The target is superoxide dismutase from Pseudomonadota, possibly a single domain of it: MRILCLDIPAPGASLEKYAPHLNAEALHAWGLYKSGFIRDIYFRQDRPGVAIFLECDSVDEAMSVMAEFPLAKAGLLSFECIPLGSFINWENLFAAEFKNKE

The starting binder is an antibody Fv: VH: QVQLLESGGKLVKPGGSLRLSCAASGFKFRVTPMIWIRQAPGKGLEWISYISALGILQIYADSLMGRFTISRDNAKNSLYLQMNSLRTEDTAVYYCARQYLIRQEGHPNVLAIDHWGQGTLVTVSS VL: DIVMTQSPLSLPVTPGEPASISCRSSQSLVGFNGNDMLEWYLQKPGQSPQLLIYLASNRFSGVPDRFSGSGSGTDFTLKISRVEAEDAGVYYCMQDELGRFTFGGGTKVEIK

Backbone model:
Amino acid sequence: MRILCLDIPAPGASLEKYAPHLNAEALHAWGLYKSGFIRDIYFRQDRPGVAIFLECDSVDEAMSVMAEFPLAKAGLLSFECIPLGSFINWENLFAAEFKNKE
Amino acid sequence: QVQLLESGGKLVKPGGSLRLSCAASGFKFRVTPMIWIRQAPGKGLEWISYISALGILQIYADSLMGRFTISRDNAKNSLYLQMNSLRTEDTAVYYCARQYLIRQEGHPNVLAIDHWGQGTLVTVSS
Amino acid sequence: DIVMTQSPLSLPVTPGEPASISCRSSQSLVGFNGNDMLEWYLQKPGQSPQLLIYLASNRFSGVPDRFSGSGSGTDFTLKISRVEAEDAGVYYCMQDELGRFTFGGGTKVEIK
Repeated sequence: MRILCLDIPAPGASLEKYAPHLNAEALHAWGLYKSGFIRDIYFRQDRPGVAIFLECDSVDEAMSVMAEFPLAKAGLLSFECIPLGSFINWENLFAAEFKNKE
Repeated sequence: QVQLLESGGKLVKPGGSLRLSCAASGFKFRVTPMIWIRQAPGKGLEWISYISALGILQIYADSLMGRFTISRDNAKNSLYLQMNSLRTEDTAVYYCARQYLIRQEGHPNVLAIDHWGQGTLVTVSS
Repeated sequence: DIVMTQSPLSLPVTPGEPASISCRSSQSLVGFNGNDMLEWYLQKPGQSPQLLIYLASNRFSGVPDRFSGSGSGTDFTLKISRVEAEDAGVYYCMQDELGRFTFGGGTKVEIK
């Protein structure tokens, strides 16, 4: 199952307060990447933050591995974990009105 | 049902080595940080070591660093503690424990130690 | 290392009476979001420890309402409003510093 995780900074959190934790944060992210939990990870460009795409069995698993991040343990942020599925509306392209033979 | 079962505790002589095991069941071991804690006879609880869910981070009590090694095998749902250069003061019941994400309505989500095994006795004596 | 100091070391209590256990840390335990990374445990005679309170004040599932935790920063208290015979055992506070833990020395609650 694909799961999108987005950071939710605590009120008053800032890059200066993150700084002491960033090496340990990267180590945990590396562990998740090497194990295949993280499929893609991006810095957001609209604000300081991350978008993390996980592949795992459930939202509960995602929440568990994300709670281990040092920034989460320190209370500087939490994560929203959003389960994703296929864009089923692609199936509409196979409706009779899009067929060449009709 | 969550179960943690320690094994491998026995009598060993000072300077000896011993490997403890903890068999886990009833939860997703591979996403769960694990901990060793010991209790000397008639004494309080003492934290020994922590290992992250994926095993990439290992932390030891300062007084024990270098003699004990924590490890895990997520394919076998097993946690280990390798103890070397054992001393009489290492005599204790050794517990494995899990750190689990507590999710209760109306409360913040947090990792906490919510389950402990029954313990295995290690005796270090001449 | 953060040092955790409990008092009293021993607490004899008459059934039905309140009990109060103190825990003090050498450093503030407050996380950035105001949560204190402090847990309380009970070890009944012959048993493994069990979680009572997490985040200083949150009762773990299945723990009776007579148990309450309070305090912030460096000073924490576990209260039992009316002690029952089954509450006998050793109580421990514990702090979690990003996977580095320290237990208090324990408080033995005895039923008179």

Binder residues are marked HC (heavy chain) or LC (light chain) and numbered sequentially along each chain; unmarked residues belong to the target. All structures and binding outcomes here are computational estimates, and none has been measured.

The site is largely helical. It includes an acidic patch (Asp57, Asp60, Glu61), a mostly nonpolar surface (Leu27, Gly31, Leu32, Phe37), and a stretch from Met63 through Glu68 and Lys73 to the loop at Gly75 and Leu76. Each step mutates the parent sequence, meaning the best design so far, and is compared with it.

Q: HC Pro33 in CDR-H1 rests against Glu68, and HC Asn109 in CDR-H3 grazes Met63. What follows from HC Pro33→Tyr with HC Asn109→Tyr?

A: The pair is expected to reduce affinity sharply. No reliable binding geometry emerges, so there are no new contacts to interpret. Two added rings may crowd the interface, but neither can be blamed individually.

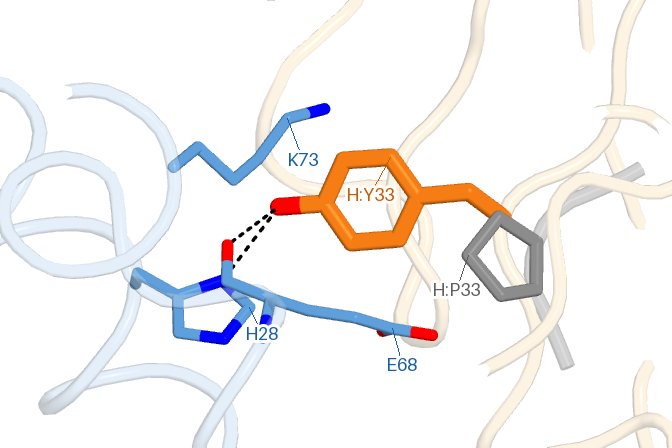
HC Pro33→Tyr near His28, Glu68 and Lys73, with the old side chain gray, the new one orange and target residues blue. The close-ups each come from a single predicted structure, whose polar contacts are dashed; the description keeps to bonds found in a majority of the models.

Q: Besides HC Pro33, Glu68 meets the CDR-H2 residues HC Ser52, faintly, and HC Ala53, whose backbone hydrogen-bonds to it. LC Leu98 in CDR-L3 lies against Lys73. How do HC Pro33→Gly, HC Ser52→Arg, HC Ala53→Pro and LC Leu98→Arg fare together?

A: They are predicted to destabilize the complex greatly. HC Arg52 hydrogen-bonds to His28 and LC Arg98 to His21, but HC Gly33 hardly reaches Glu68, and HC Arg30 loses Phe37 and Glu61. HC Pro53, lacking an amide hydrogen, gives up the backbone bond. The weakened hold on these glutamates may outweigh the gains.

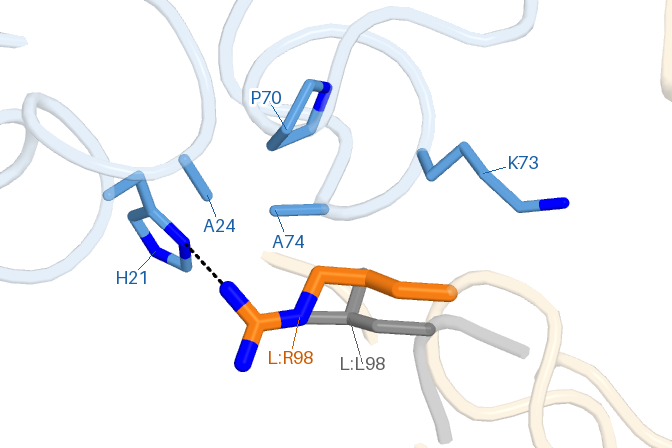
LC Leu98→Arg with His21, Pro70, Lys73 and Ala74.

Q: HC Leu101 in CDR-H3 covers Met63 and Ala67, and HC Asn109 only brushes Met63. What about HC Leu101→Tyr with HC Asn109→Tyr?

A: This design is far inferior by the score. HC Tyr101 contacts Met63 and Ser64, while HC Tyr109 spreads over Met63, Ala67, Ser78 and Phe79 and hydrogen-bonds to the backbone of Phe79 and Glu80. Elsewhere, hydrogen bonds to Glu68 and Ala74 vanish, suggesting that the rings shift the whole fit.

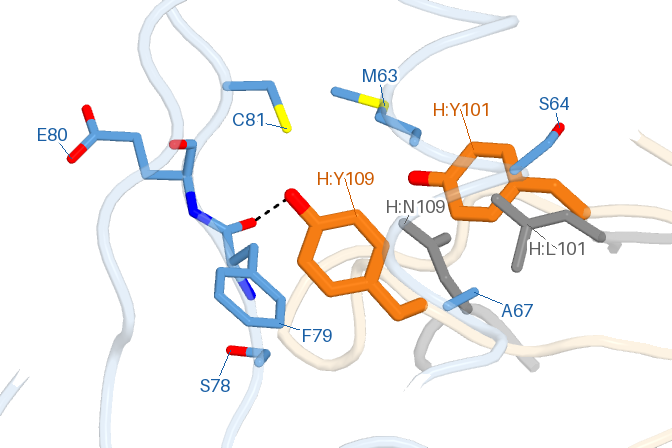
HC Leu101→Tyr and HC Asn109→Tyr with Met63, Ser64, Ala67, Phe79 and Glu80.

Q: LC Gly99 in CDR-L3 scarcely meets Lys73. What does LC Gly99→Asn do?

A: It is expected to enhance affinity, and becomes the parent sequence. The new amide hydrogen-bonds to Lys73, and LC Asp96 gains a salt bridge to the same lysine. HC Tyr50 loses its hydrogen bonds to Glu68 and Lys73, but surrounding the lysine's positive charge with light-chain oxygens apparently repays that.

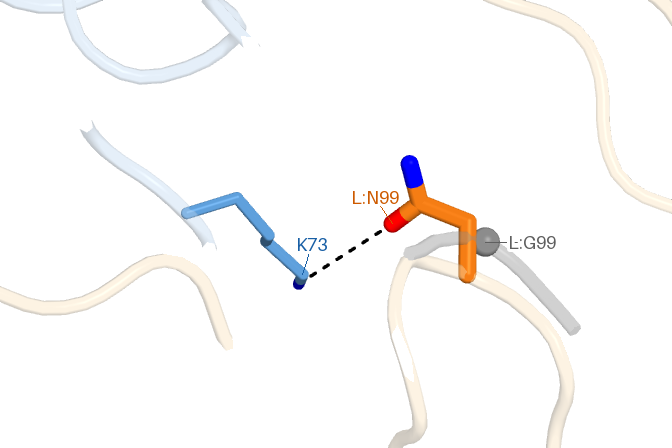
LC Gly99→Asn beside Lys73.

Q: HC Val31 contacts Phe37, Glu61, Ser64 and Val65, and HC Leu101 sits on Met63. In CDR-L1, LC Gly31 skims Ala74, while LC Phe32 touches Ala10, Gly12, Ala13, Lys17, Gly75 and Leu76 and shares a backbone hydrogen bond with Ala74. What comes of HC Val31→Leu, HC Leu101→Val, LC Gly31→Ser and LC Phe32→Asp?

A: The result is expected to be a much weaker binder. The model cannot place it with confidence, so contacts offer no explanation and the four mutations cannot be separated.

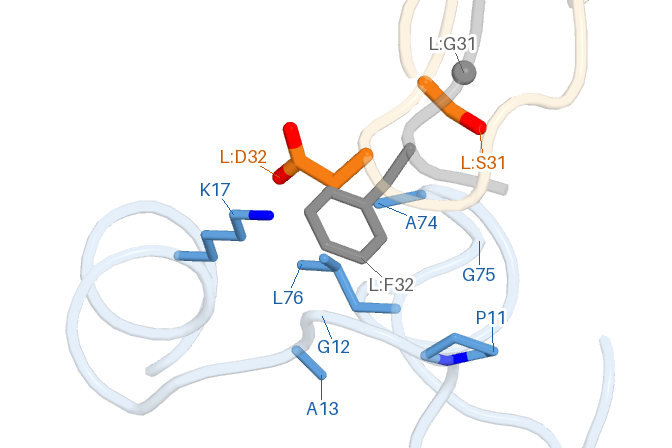
LC Gly31→Ser and LC Phe32→Asp near Lys17, Ala74, Gly75 and Leu76.

Q: What if LC Phe32→Pro alone replaces that ring, which reaches from Ala10 to Leu76?

A: Predicted affinity is essentially unchanged, and the parent sequence stays. Proline retains only Gly75 and Leu76, losing even the backbone bond to Ala74. The ring's broad contact seems to contribute little overall.

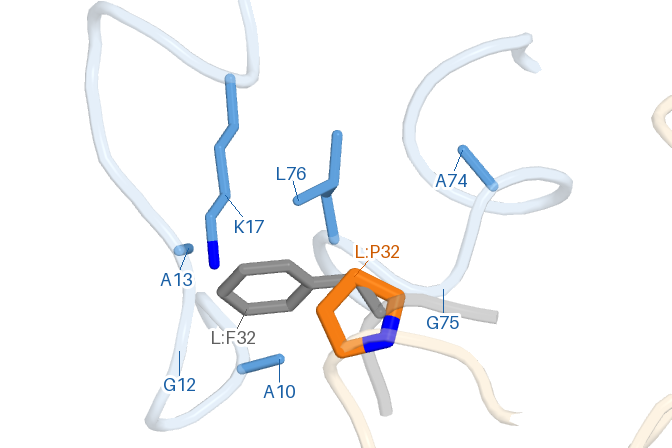
LC Phe32→Pro with Ala10, Lys17, Ala74, Gly75 and Leu76.

Q: HC Arg103 in CDR-H3 forms a salt bridge with Asp60 and leans on Met63. How does HC Arg103→Trp compare?

A: It is expected to hurt badly. Tryptophan makes only glancing contact with Asp60, and HC Arg30 also loses its salt bridge to Asp57. A neutral ring probably cannot replace a long, positive side chain at this acidic patch.

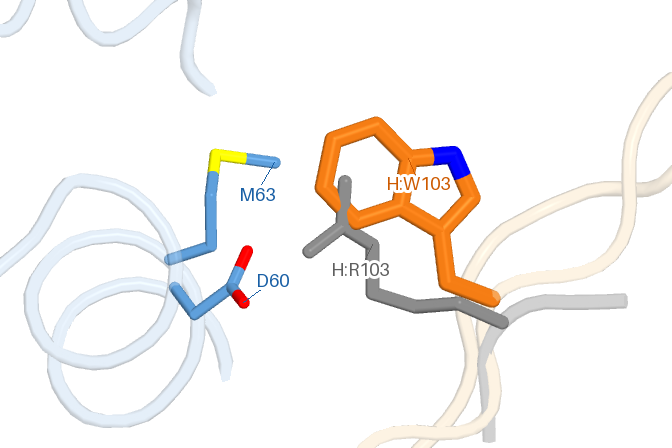
HC Arg103→Trp beside Asp60 and Met63.

Q: HC Ala53 bonds to Glu68 through its backbone, and HC Leu54 lies across Gly31, Leu32, Ser35 and Phe37. What is the effect of HC Ala53→Ser with HC Leu54→His?

A: They are predicted to stabilize the complex, and both are carried forward. Serine keeps the backbone bond and adds a hydroxyl bond to Glu68. Histidine hydrogen-bonds to His28 while resting on Gly31 and Leu32. Either polar addition, or both, could explain the gain.

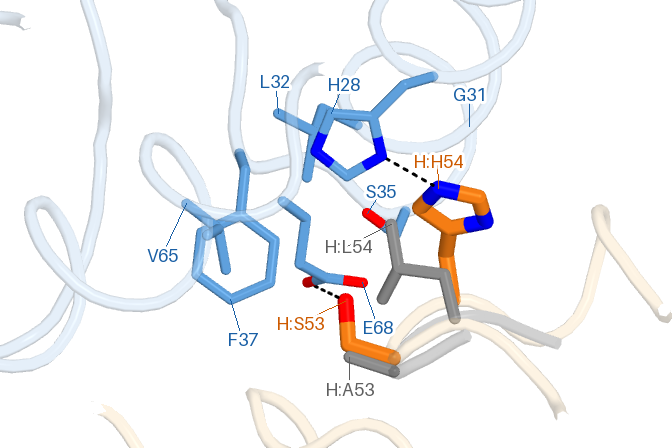
HC Ala53→Ser and HC Leu54→His with His28, Gly31, Leu32 and Glu68.

Q: HC Leu101 and HC Arg103 share Met63, with the arginine also pairing with Asp60. LC Phe32 spans Lys17 and Leu76, and LC Leu98 touches Lys73 and Ala74. Where do HC Leu101→Lys, HC Arg103→His, LC Phe32→Leu and LC Leu98→Arg lead?

A: A large drop in affinity is predicted. HC Lys101 takes over the Asp60 salt bridge, but HC His103 makes no lasting contact, and neither covers Met63. LC Leu32 keeps Lys17 and Leu76, while LC Arg98 merely grazes Pro20 and His21. Relocating the charge may not compensate for the lost packing.

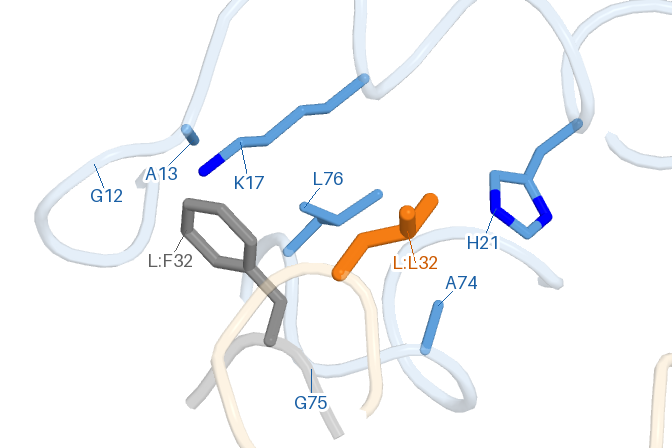
LC Phe32→Leu near Lys17, Ala74, Gly75 and Leu76.

Q: HC Arg30 in CDR-H1 pairs with Asp57 and Glu61 and touches Phe37. HC Leu57 and HC Asn109 just reach Leu27 and Met63, respectively, and LC Leu98 rests on Lys73 and Ala74. What happens with HC Arg30→Lys, HC Leu57→Phe, HC Asn109→Met and LC Leu98→Thr?

A: The combination is inferior by the score. HC Phe57 and HC Met109 settle more firmly on their neighbors, but LC Thr98 loses steady contact. HC Lys30 keeps Phe37 and neither salt bridge, suggesting that arginine's reach and forked head matter as well as its charge.

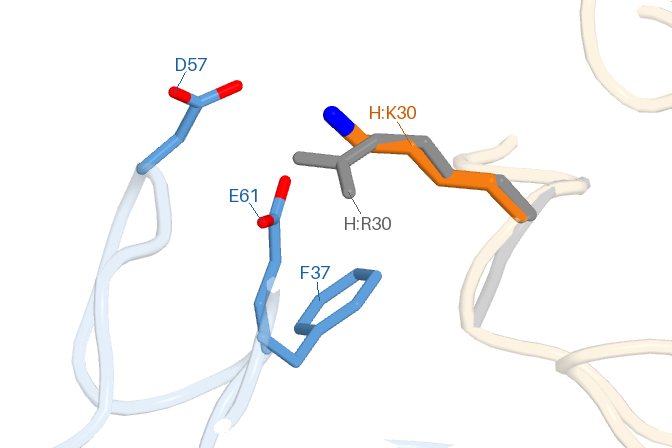
HC Arg30→Lys with Phe37, Asp57 and Glu61.

Q: With LC Leu98 against Lys73 and Ala74, what does LC Leu98→Met achieve by itself?

A: The score hardly moves, and the mutation is not adopted. Methionine preserves both contacts and extends to Pro70. The two nonpolar side chains appear interchangeable here.

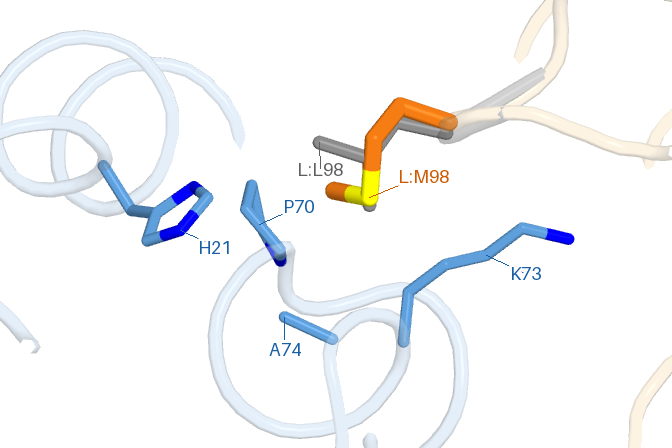
LC Leu98→Met with Pro70, Lys73 and Ala74.

Q: LC Gly31 is at the edge of Ala74, and LC Phe32 bonds to that residue's backbone amid its wider contacts. How do LC Gly31→Arg and LC Phe32→Ile perform?

A: They are expected neither to help nor to hurt. Arginine lies against Ala74, while isoleucine keeps Gly12, Lys17 and Leu76 without the backbone bond. This loop seems tolerant, although opposing effects could be cancelling.

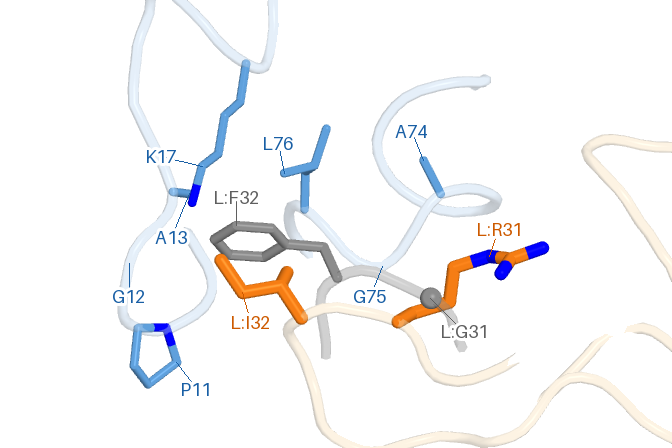
LC Gly31→Arg and LC Phe32→Ile with Gly12, Lys17, Ala74 and Leu76.

Q: LC Asn99 hydrogen-bonds to Lys73, and LC Phe32 stretches between Ala10 and Leu76. What results from LC Phe32→Tyr with LC Asn99→Trp?

A: This is expected to be a weaker binder. Tyrosine keeps the Ala74 backbone bond, and LC Asn33 gains one to Gly75. Tryptophan contacts Glu68, Pro70 and Lys73 but forfeits the hydrogen bond. That is the likelier cost, given the tolerance at LC position 32.

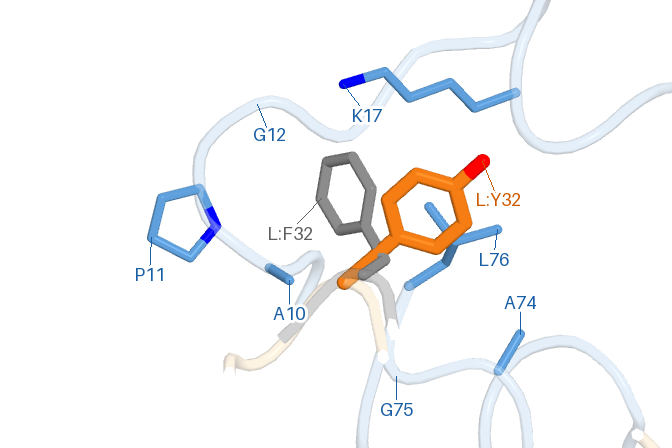
LC Phe32→Tyr near Lys17, Ala74, Gly75 and Leu76.

Q: HC Leu111 in CDR-H3 sits on Ala67 and Glu68, and LC Asp96 pairs with Lys73. What do HC Leu111→Pro and LC Asp96→Leu bring?

A: They are predicted to destabilize the complex severely. Proline scarcely reaches Ala67, LC Leu96 has no stable partner, and LC Leu98 slips off Lys73 and Ala74. HC Tyr50 and HC Gln99 pick up hydrogen bonds to Lys73, which apparently cannot offset the lost salt bridge and packing.

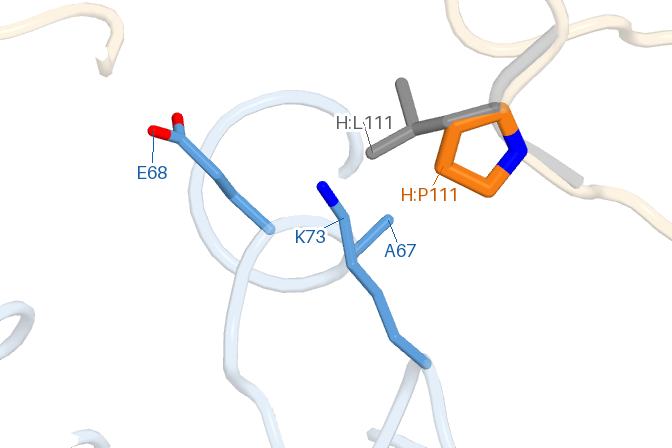
HC Leu111→Pro with Ala67, Glu68 and Lys73.

Q: HC Arg30 bridges Asp57 and Glu61, and HC Ser53 bonds to Glu68 by backbone and side chain. How does the design respond to HC Arg30→Thr with HC Ser53→Phe?

A: The mutations are expected to reduce affinity. Threonine holds no steady contact. Phenylalanine fits against His28, Leu32, Phe37, Val65 and Glu68 but loses the hydrogen bonds. Trading polar pairings for nonpolar surface seems unfavorable here.

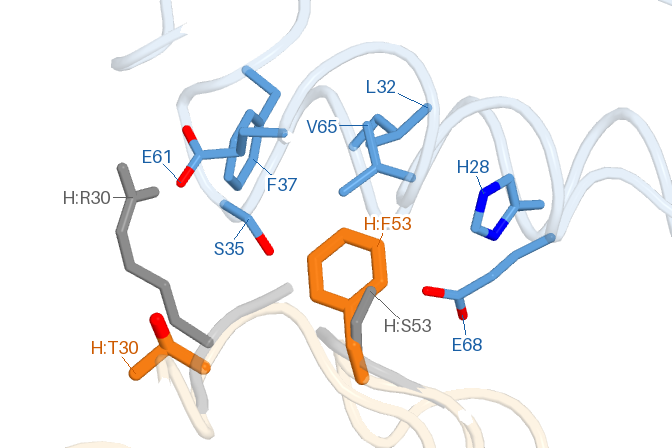
HC Arg30→Thr and HC Ser53→Phe with Leu32, Phe37, Glu61 and Glu68.

Q: HC Leu101 rests on Met63. What difference does its isomer make, in HC Leu101→Ile?

A: The swap is expected to hurt. Isoleucine touches Ser64 instead of Met63. Branching closer to the backbone probably leaves it poorly shaped to reach the methionine.

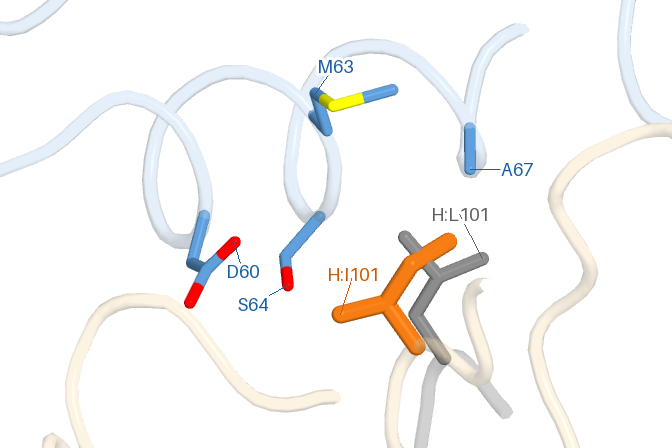
HC Leu101→Ile near Met63, Ser64 and Ala67.

Q: Lys17 is among the residues touching the LC Phe32 ring. What does LC Phe32→Glu do?

A: Predicted affinity stays level, so phenylalanine remains. Glutamate forms a salt bridge with Lys17 and keeps the Ala74 backbone bond and Leu76 contact. A probably exposed ion pair may be worth no more than the packing it replaces.

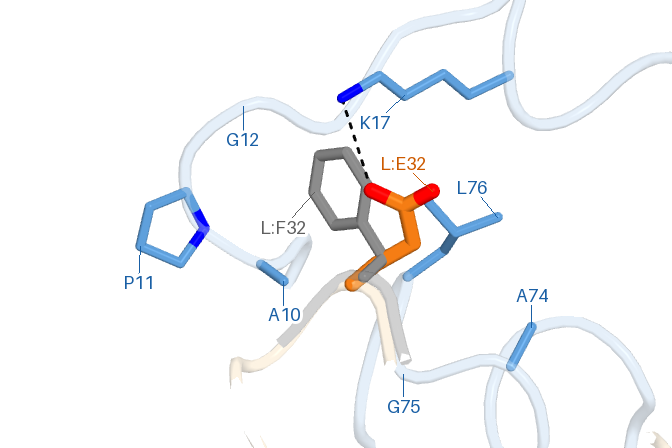
LC Phe32→Glu with Lys17, Ala74 and Leu76.

Q: HC Val31 touches Phe37, Glu61, Ser64 and Val65. LC Gly31, LC Phe32 and LC Leu98 all border Ala74, the glycine only faintly. What follows from HC Val31→Ala, LC Gly31→Leu, LC Phe32→Ala and LC Leu98→Met?

A: This design is superior by the score, and all four are kept. HC Ala31 retains only Glu61, while HC His54 exchanges its His28 hydrogen bond for one to Ser35 and gains Phe37, perhaps using the vacated space. HC Lys28 loses its Glu61 salt bridge. LC Leu31 covers Ala74, LC Ala32 keeps the backbone bond and Leu76, and LC Met98 adds Pro70. Methionine alone was neutral, and the other contributions cannot be separated.

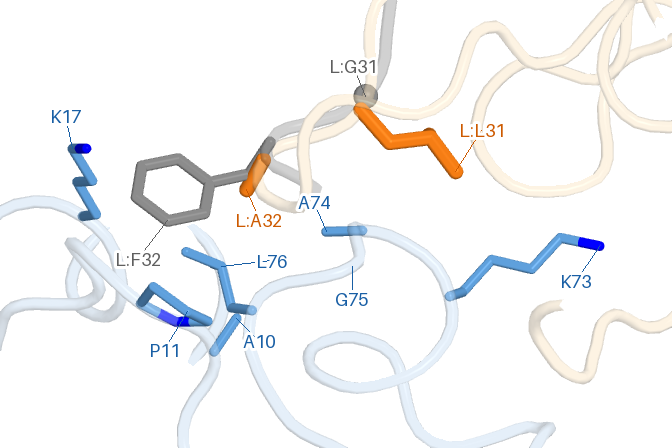
LC Gly31→Leu and LC Phe32→Ala with Lys73, Ala74, Gly75 and Leu76.

The best design combines HC Val31→Ala, HC Ala53→Ser, HC Leu54→His, LC Gly31→Leu, LC Phe32→Ala, LC Leu98→Met and LC Gly99→Asn. Its interface is confidently modelled, and it is expected to be a much stronger binder than the starting antibody.

Its sequence is: VH: QVQLLESGGKLVKPGGSLRLSCAASGFKFRATPMIWIRQAPGKGLEWISYISSHGILQIYADSLMGRFTISRDNAKNSLYLQMNSLRTEDTAVYYCARQYLIRQEGHPNVLAIDHWGQGTLVTVSS VL: DIVMTQSPLSLPVTPGEPASISCRSSQSLVLANGNDMLEWYLQKPGQSPQLLIYLASNRFSGVPDRFSGSGSGTDFTLKISRVEAEDAGVYYCMQDEMNRFTFGGGTKVEIK

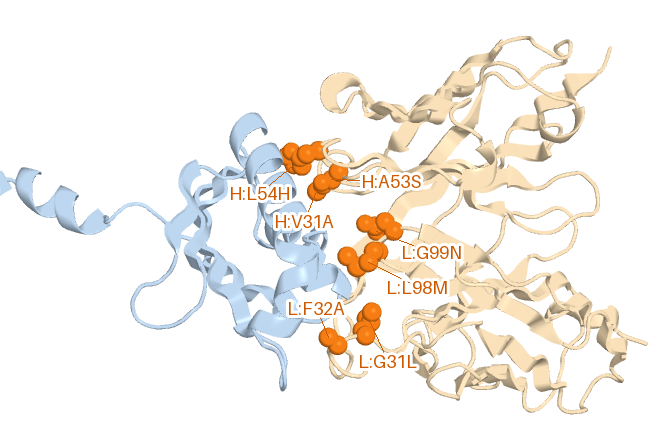
The whole final complex, with the target pale blue, the binder pale orange and side chains that differ from the start as orange spheres.

The predictions favor a binder that pairs with this target's charges. Arginines at HC 30 and HC 103, supported by HC Lys28, suit Asp57, Asp60 and Glu61. Glu68 favors the small hydrogen-bond donor HC Ser53, next to HC His54, which can both pack and hydrogen-bond. Lys73 favors the oxygens of LC Asp96 and LC Asn99.

Between these anchors, the models prefer well-fitted nonpolar side chains: leucines at HC 101 and HC 111 over Met63 and Ala67, and leucine or methionine at LC 98. LC 32 is permissive and needs no aromatic ring. The predictions argue against removing the arginines, replacing polar partners with bulky rings, adding tyrosine pairs that include HC 109, or putting isoleucine at HC 101.